An arginine on a strand of translation initiation factor SUI1, from Piroplasmida, marked the site that an 86-residue minibinder was modelled to occupy. In the starting complex it formed salt bridges with the binder's aspartates and also lay against a binder phenylalanine.

Target sequence: MPLEFDITGVTDPFSHSGGSEKGRNNCSSNFVHIRNQQRNGRKSVTTVQGLQDTLDLKKVVRALKKEFSCNGTVISHPEYGPIIQLQGDKRHDVVNFLERENLCSSDQIRLHGA

Starting binder: QVVYFYLRGGMSMRLIKRIAKEIIYLLKEEGKTVYIDYIDEDGRRAPLLIKYRNNKYYIYDADTKRLFFYADDDENAFNFLKEFLQ

That arginine was target R39. Around it, the binder's strands, loops and second helix met the target's strands and its N-terminal loop. Each candidate below carried one mutation, made in the running best, which at first was the starting design. All structures and binding effects described here were computed, and none was measured.

## Candidate 1: F68Y

F68Y added a hydroxyl to a ring on the binder's fifth strand that rested against target Q37, R39, S44 and V45. In the prediction, the mutation seemed inconsequential for binding. Y68 kept those neighbours and formed a hydrogen bond to the backbone of target S44, which may only have repaid the cost of taking the hydroxyl out of water. F68 stayed.

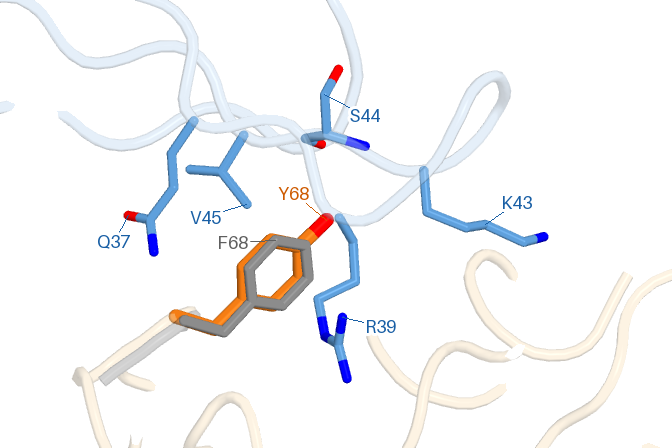
F68Y, with the old side chain in gray, the new one in orange, and target Q37, R39, K43, S44 and V45 in blue. Each close-up shows one of several predicted models, with close polar atoms joined by dashes; the text goes by what most predictions agree on, which may be fewer bonds.

## Candidate 2: R66K

R66K kept the positive charge of a binder loop residue that only grazed target G9, T11 and D12. Per the model, it probably did not alter affinity. K66 settled against target T11, apparently too modest a contact to matter, and R66 was retained.

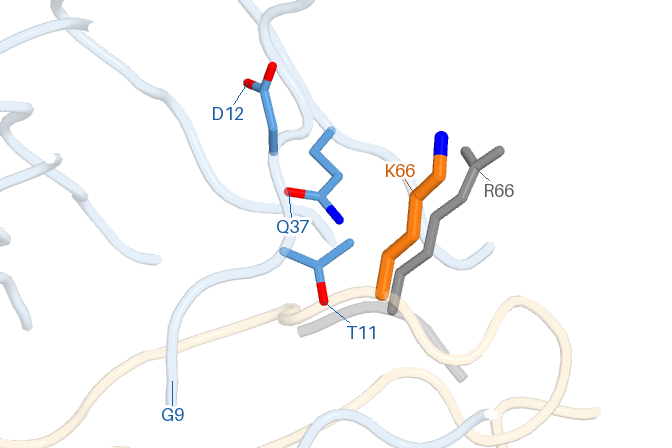
R66K beside target G9, T11, D12 and Q37.

## Candidate 3: Y60N

Y60N put a small polar side chain on the binder's fourth strand, where tyrosine had leaned on target F5 and I7. Put simply, the binder was predicted to stick much as before. N60 made no lasting contact with the target, suggesting that the ring had offered little net benefit in this pose. The mutation was not kept.

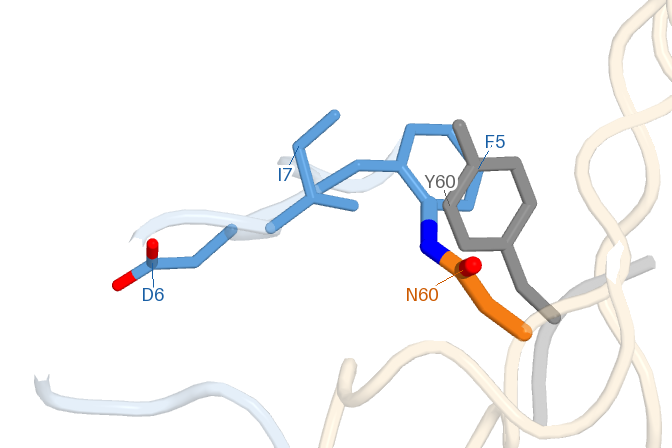
Y60N with target F5, D6 and I7.

## Candidate 4: F80L

F80L replaced an aromatic residue in the binder's second helix that lay against target Q87 and hydrogen-bonded to it through the backbone. Placed in the running best, it seemed strongly unfavorable to predicted binding and was discarded. No reliable pose emerged. Leucine is also hydrophobic, so the size or flat face of the ring probably mattered.

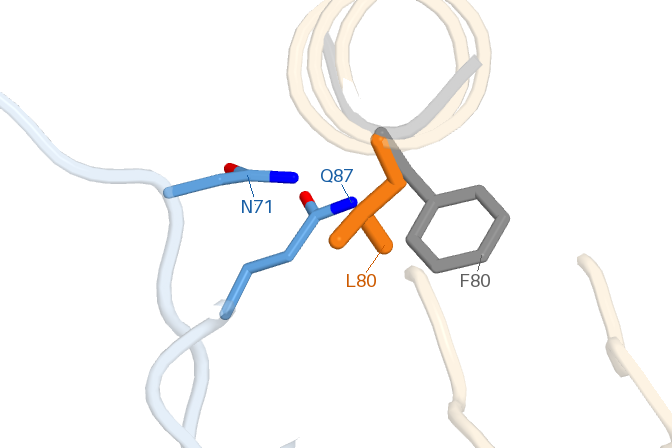
F80L laid onto the earlier pose, with target N71 and Q87.

## Candidate 5: N76H

N76H changed a residue of the same helix that hydrogen-bonded to target N71 and the backbone of G72. Per the model, it probably lowered affinity sharply, so N76 stayed. The binder could not be placed with confidence. A plausible reason was that the bulkier histidine could not reproduce the geometry of the amide's donor and acceptor.

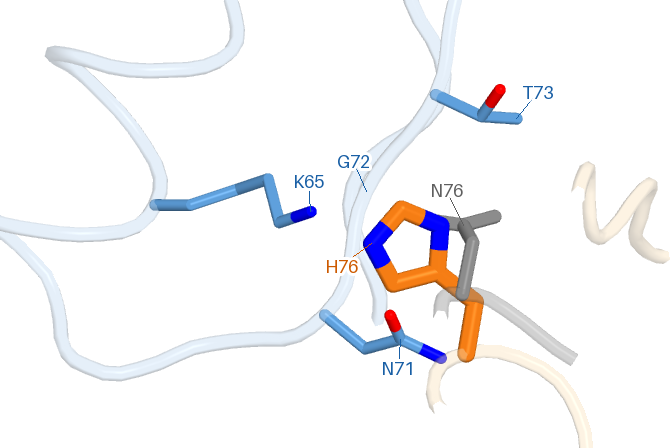
N76H near target K65, N71, G72 and T73.

## Candidate 6: Y70R

Y70R removed a ring from the binder's fifth strand, where Y70 touched target I75 and made a backbone hydrogen bond to Q85. Put simply, this binder was expected to stick far less tightly, and it was set aside. Its position on the target became uncertain, perhaps because a flexible, charged side chain made a poor partner for isoleucine.

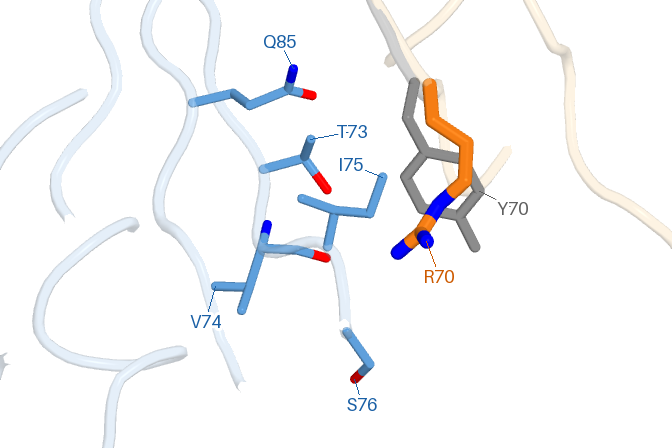
Y70R laid onto the earlier pose, with target T73, V74, I75, S76 and Q85.

## Candidate 7: P47Y

P47Y enlarged a binder loop residue that only brushed target R39. The mutation appeared highly unfavorable to computed binding, and P47 was retained. No dependable complex was obtained. So faint a contact did not explain the loss, although proline's restricted backbone may have held the loop in shape.

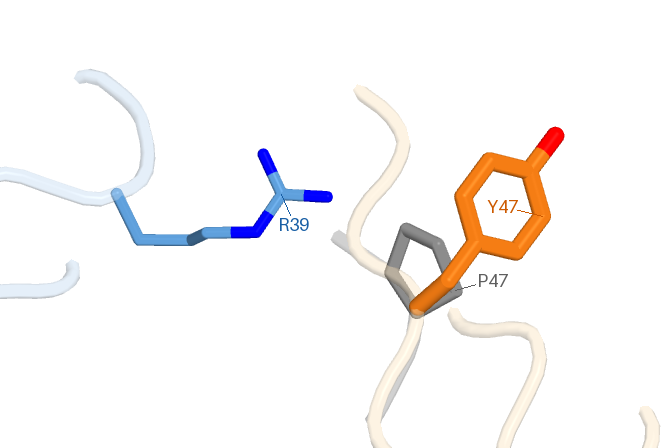
P47Y laid onto the earlier pose, beside target R39.

## Candidate 8: F80P

F80P put proline at the binder helix position that met target Q87. Per the model, affinity probably fell steeply, and the candidate was dropped. Its pose was unresolved. Proline lacks the amide hydrogen that a helix needs, but the earlier leucine result suggested that losing the ring was damaging enough.

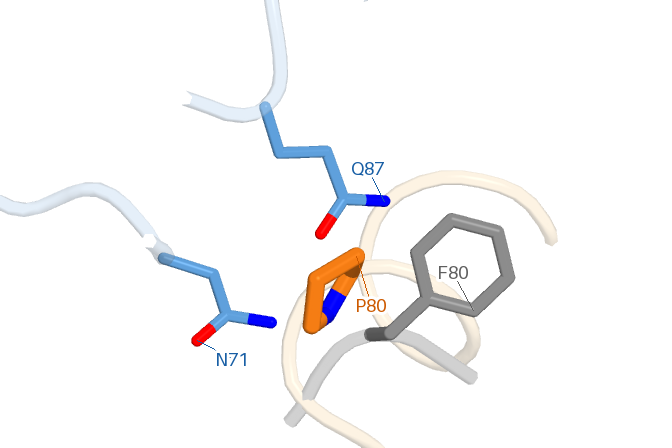
F80P laid onto the earlier pose, with target N71 and Q87.

## Candidate 9: F84D

F84D introduced a negative charge near the end of the binder's second helix, where F84 lay against target K43 and made a backbone hydrogen bond to it. Put simply, the binder was predicted to stick much more tightly, and it became the running best.

D84 kept the backbone bond and formed a salt bridge with target R39, while binder D61 lost its own. Binder A46, L48 and L67 gained contacts with target N40, R39 and T8, respectively. Binder Y38 left target K43, and binder N76 lost its bond to target G72. A carboxylate probably suited this basic patch better than a hydrocarbon ring, though the surrounding adjustments may also have contributed.

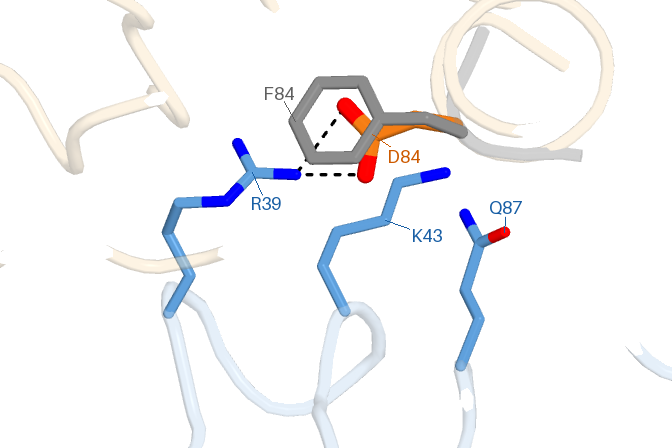
F84D with target R39, K43 and Q87.

## Candidate 10: D84Y

D84Y exchanged the binder's new aspartate, paired with target R39, for a neutral aromatic residue. In the running best it seemed very unfavorable to predicted binding, so D84 remained. Y84 hydrogen-bonded to target R39 and lay against K43, but the pose shifted and the recent contacts of binder A46, L48 and L67 disappeared. Although the salt bridge from binder D61 returned, it apparently could not substitute for a charge at position 84.

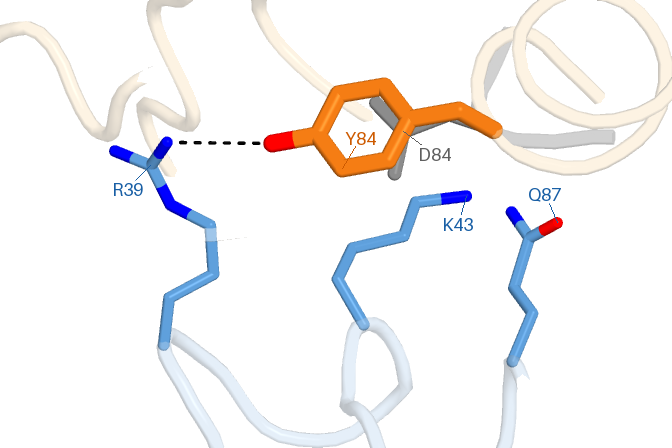
D84Y beside target R39, K43 and Q87.

## Candidate 11: F68P

F68P removed the binder ring that now nestled among target R39, K43, S44 and V45. Per the model, it probably lowered affinity greatly, and it was rejected. The binder shifted, P68 merely grazed target Q85, and binder L48 and L67 lost their hold on target R39 and T8. Since tyrosine had been tolerated, the likely causes were the missing ring and proline's disruption of the strand.

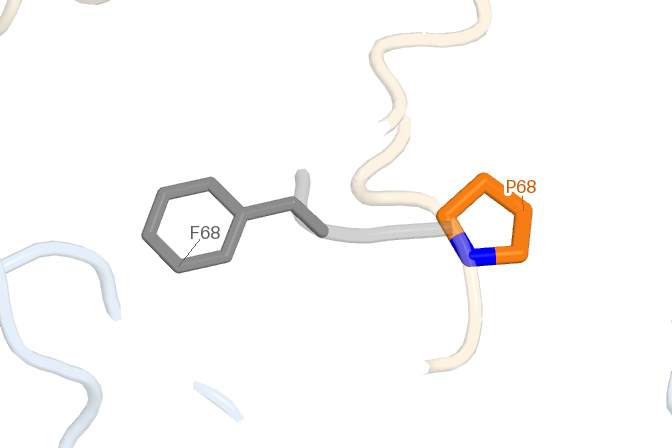
F68P with the old binder laid onto the new pose and no target residue near enough to draw.

## Candidate 12: F69Y

F69Y added a hydroxyl to the next binder residue, which touched target N71, Q85 and Q87. Put simply, it made the modelled binder stick more tightly, and it was carried forward with F84D.

Y69 stayed against target Q85 and hydrogen-bonded to the backbone of G72. The pose moved, bringing binder R53 and Y58 onto target E4 and binder Y60 onto target V10, while binder L67 left target T8. The hydroxyl probably helped by finding a backbone partner, although its effect could not be separated from that movement.

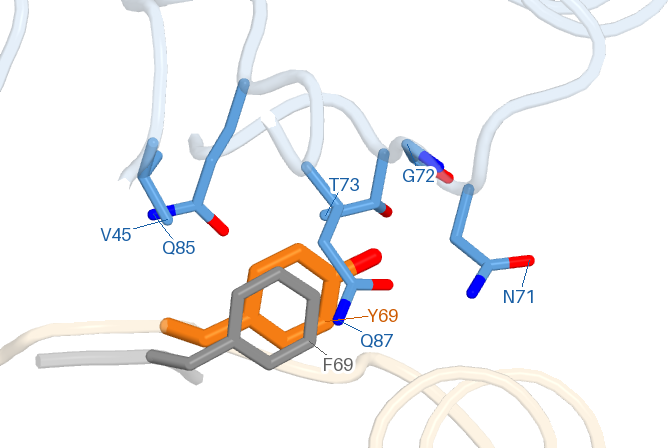
F69Y among target V45, N71, G72, T73, Q85 and Q87.

## Candidate 13: R44Q

R44Q neutralized a binder loop residue that touched target N40 and sat near the like charge of target R42. It seemed inconsequential for predicted binding and was not adopted. Q44 only skimmed target N40 and G41, so any relief from repulsion may have been offset by lost packing.

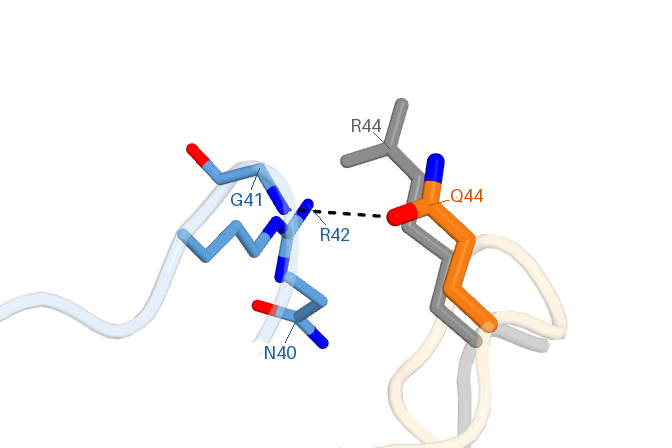
R44Q near target N40, G41 and R42.

## Candidate 14: Y60I

Y60I put a branched aliphatic side chain where the binder's tyrosine now rested on target V10. Per the model, it probably boosted affinity, and this candidate became the running best.

I60 still touched V10. Binder K51 gained a hydrogen bond to the backbone of target T8, and binder L67 paired backbone to backbone with target T11. Binder R53 and Y58 stopped packing against target E4, with R53 now meeting I7. Isoleucine favors strands and may have let the target's loop settle closer while preserving a hydrophobic contact. Asparagine had offered no such contact, though it was tested in an earlier pose.

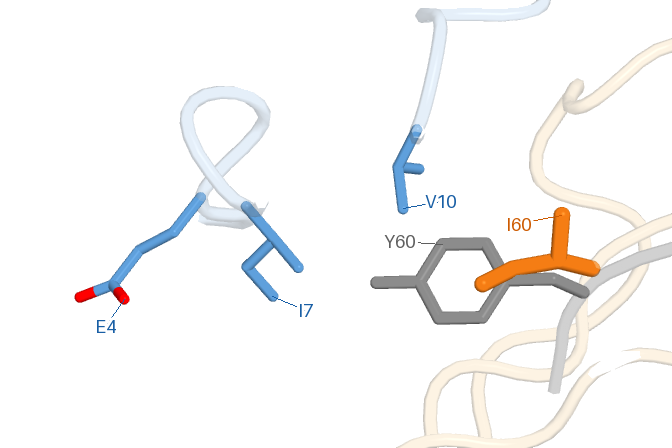
Y60I with target E4, I7 and V10.

## Candidate 15: R66L

R66L made a binder loop residue lying against target T11 hydrophobic. Put simply, the binder was expected to stick about as before, and R66 stayed. L66 reached target P13 as well as T11, but extra packing here was apparently worth little.

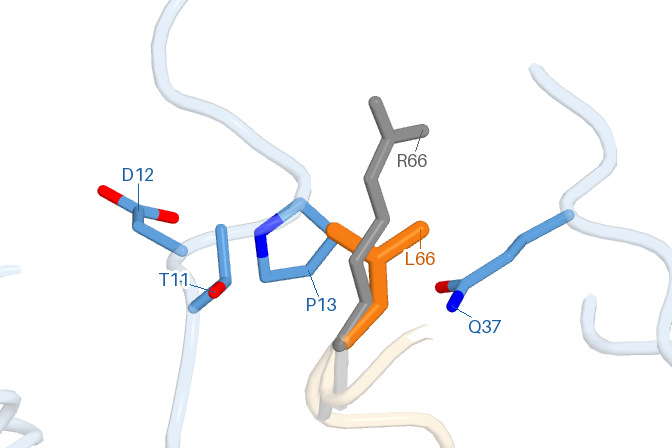
R66L beside target T11, D12, P13 and Q37.

## Candidate 16: F80D

F80D placed an aspartate one helical turn from binder D84, removing the ring that lay on target Q87. It appeared severely unfavorable to modelled binding and was discarded. No trustworthy pose was found. The substitution that had helped at position 84 did not transfer, probably because position 80 depended on bulky packing.

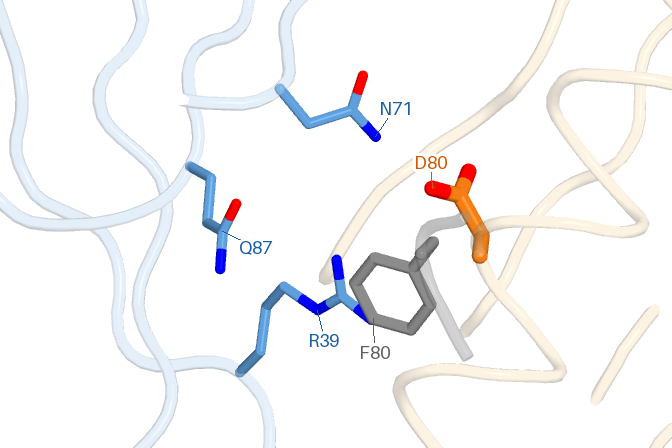
F80D with target R39, N71 and Q87.

## Candidate 17: D84F

D84F restored the binder's original residue in place of the aspartate that bridged to target R39. Per the model, it probably lowered affinity, and D84 was kept. F84 again lay against target K43, but the bridge was gone, as was one between binder D42 and target R42. New backbone bonds from binder R45 and P47 evidently did not compensate, supporting the inference that the charge still mattered.

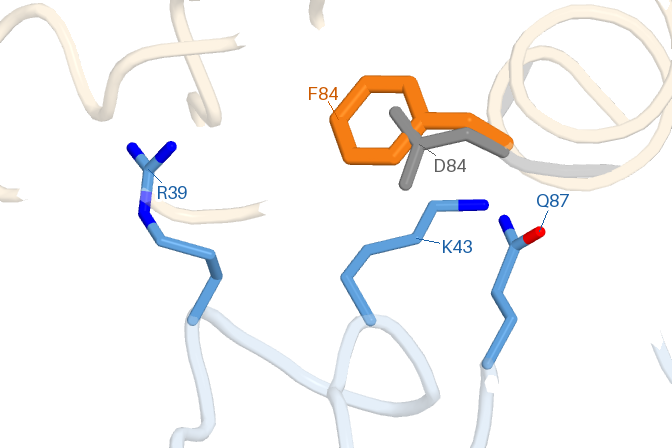
D84F near target R39, K43 and Q87.

## Candidate 18: F80R

F80R put a long, positively charged side chain in place of the binder ring beside target Q87. Put simply, the binder was predicted to stick far less tightly, and F80 remained. The complex could not be modelled with confidence. Nearby target R39 might have repelled the arginine, but loss of the ring was the simplest explanation for all four substitutions here.

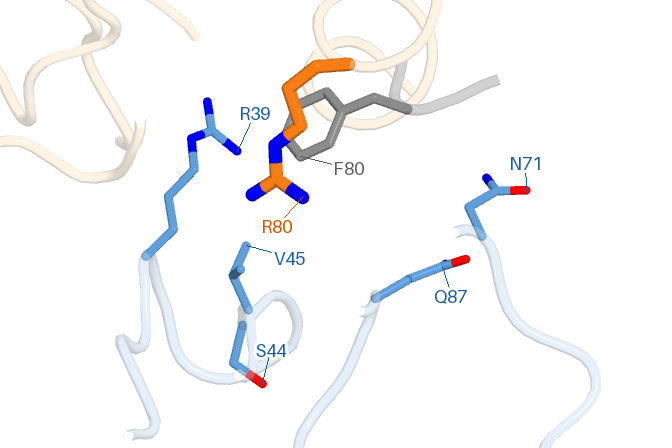
F80R among target R39, S44, V45, N71 and Q87.

## Candidate 19: R66A

R66A trimmed the binder side chain resting on target T11 to a methyl group. In the running best, it seemed inconsequential for computed binding and was not kept. A66 made only glancing contact with target T11, P13 and Q37. Together with lysine and leucine, it suggested that neither charge nor length mattered much here.

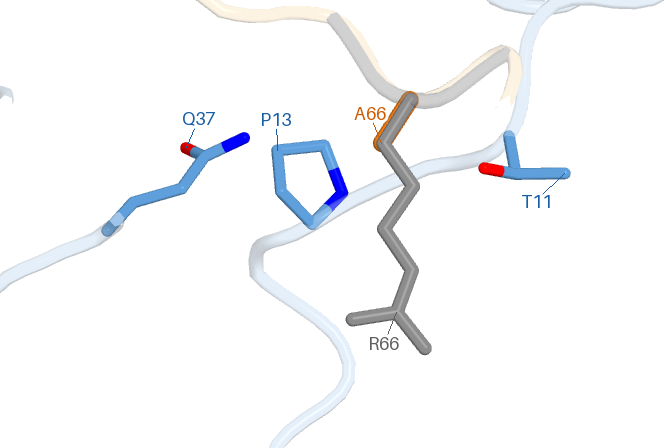
R66A with target T11, P13 and Q37.

## The final design and its interface

The best design overall was candidate 14, carrying Y60I/F69Y/F84D. It was predicted to bind far better than the starting design, and its interface was modelled with confidence.

Final binder: QVVYFYLRGGMSMRLIKRIAKEIIYLLKEEGKTVYIDYIDEDGRRAPLLIKYRNNKYYIIDADTKRLFYYADDDENAFNFLKEDLQ

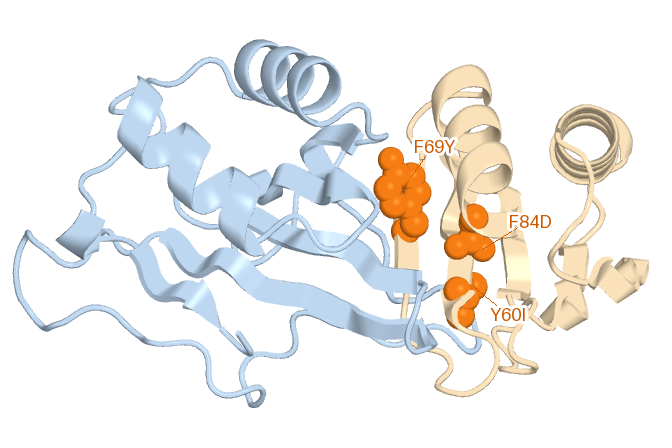
The whole final complex, with the target in pale blue, the binder in pale orange and the side chains that differ from the start as orange spheres.

At the target's basic patch of R39 and K43, the predictions favored aspartate at binder position 84 over either aromatic residue tried. Along the target's strands they favored a run of rings: phenylalanine or tyrosine at binder position 68, tyrosine at 69 to reach the backbone of target G72, and tyrosine at 70 against target I75. In the binder's helix they favored the amide of N76 beside target N71 and G72, and the ring of F80 against target Q87. Facing V10 in the target's N-terminal loop, they preferred a compact, hydrophobic isoleucine at binder position 60.

Binder positions 44 and 66 tolerated the changes tried but offered no predicted gain. The changes to avoid, on this computed evidence, were proline in the contacting strand or helix, arginine at 70, histidine at 76, tyrosine in place of P47, and leucine or a charged side chain in place of F80.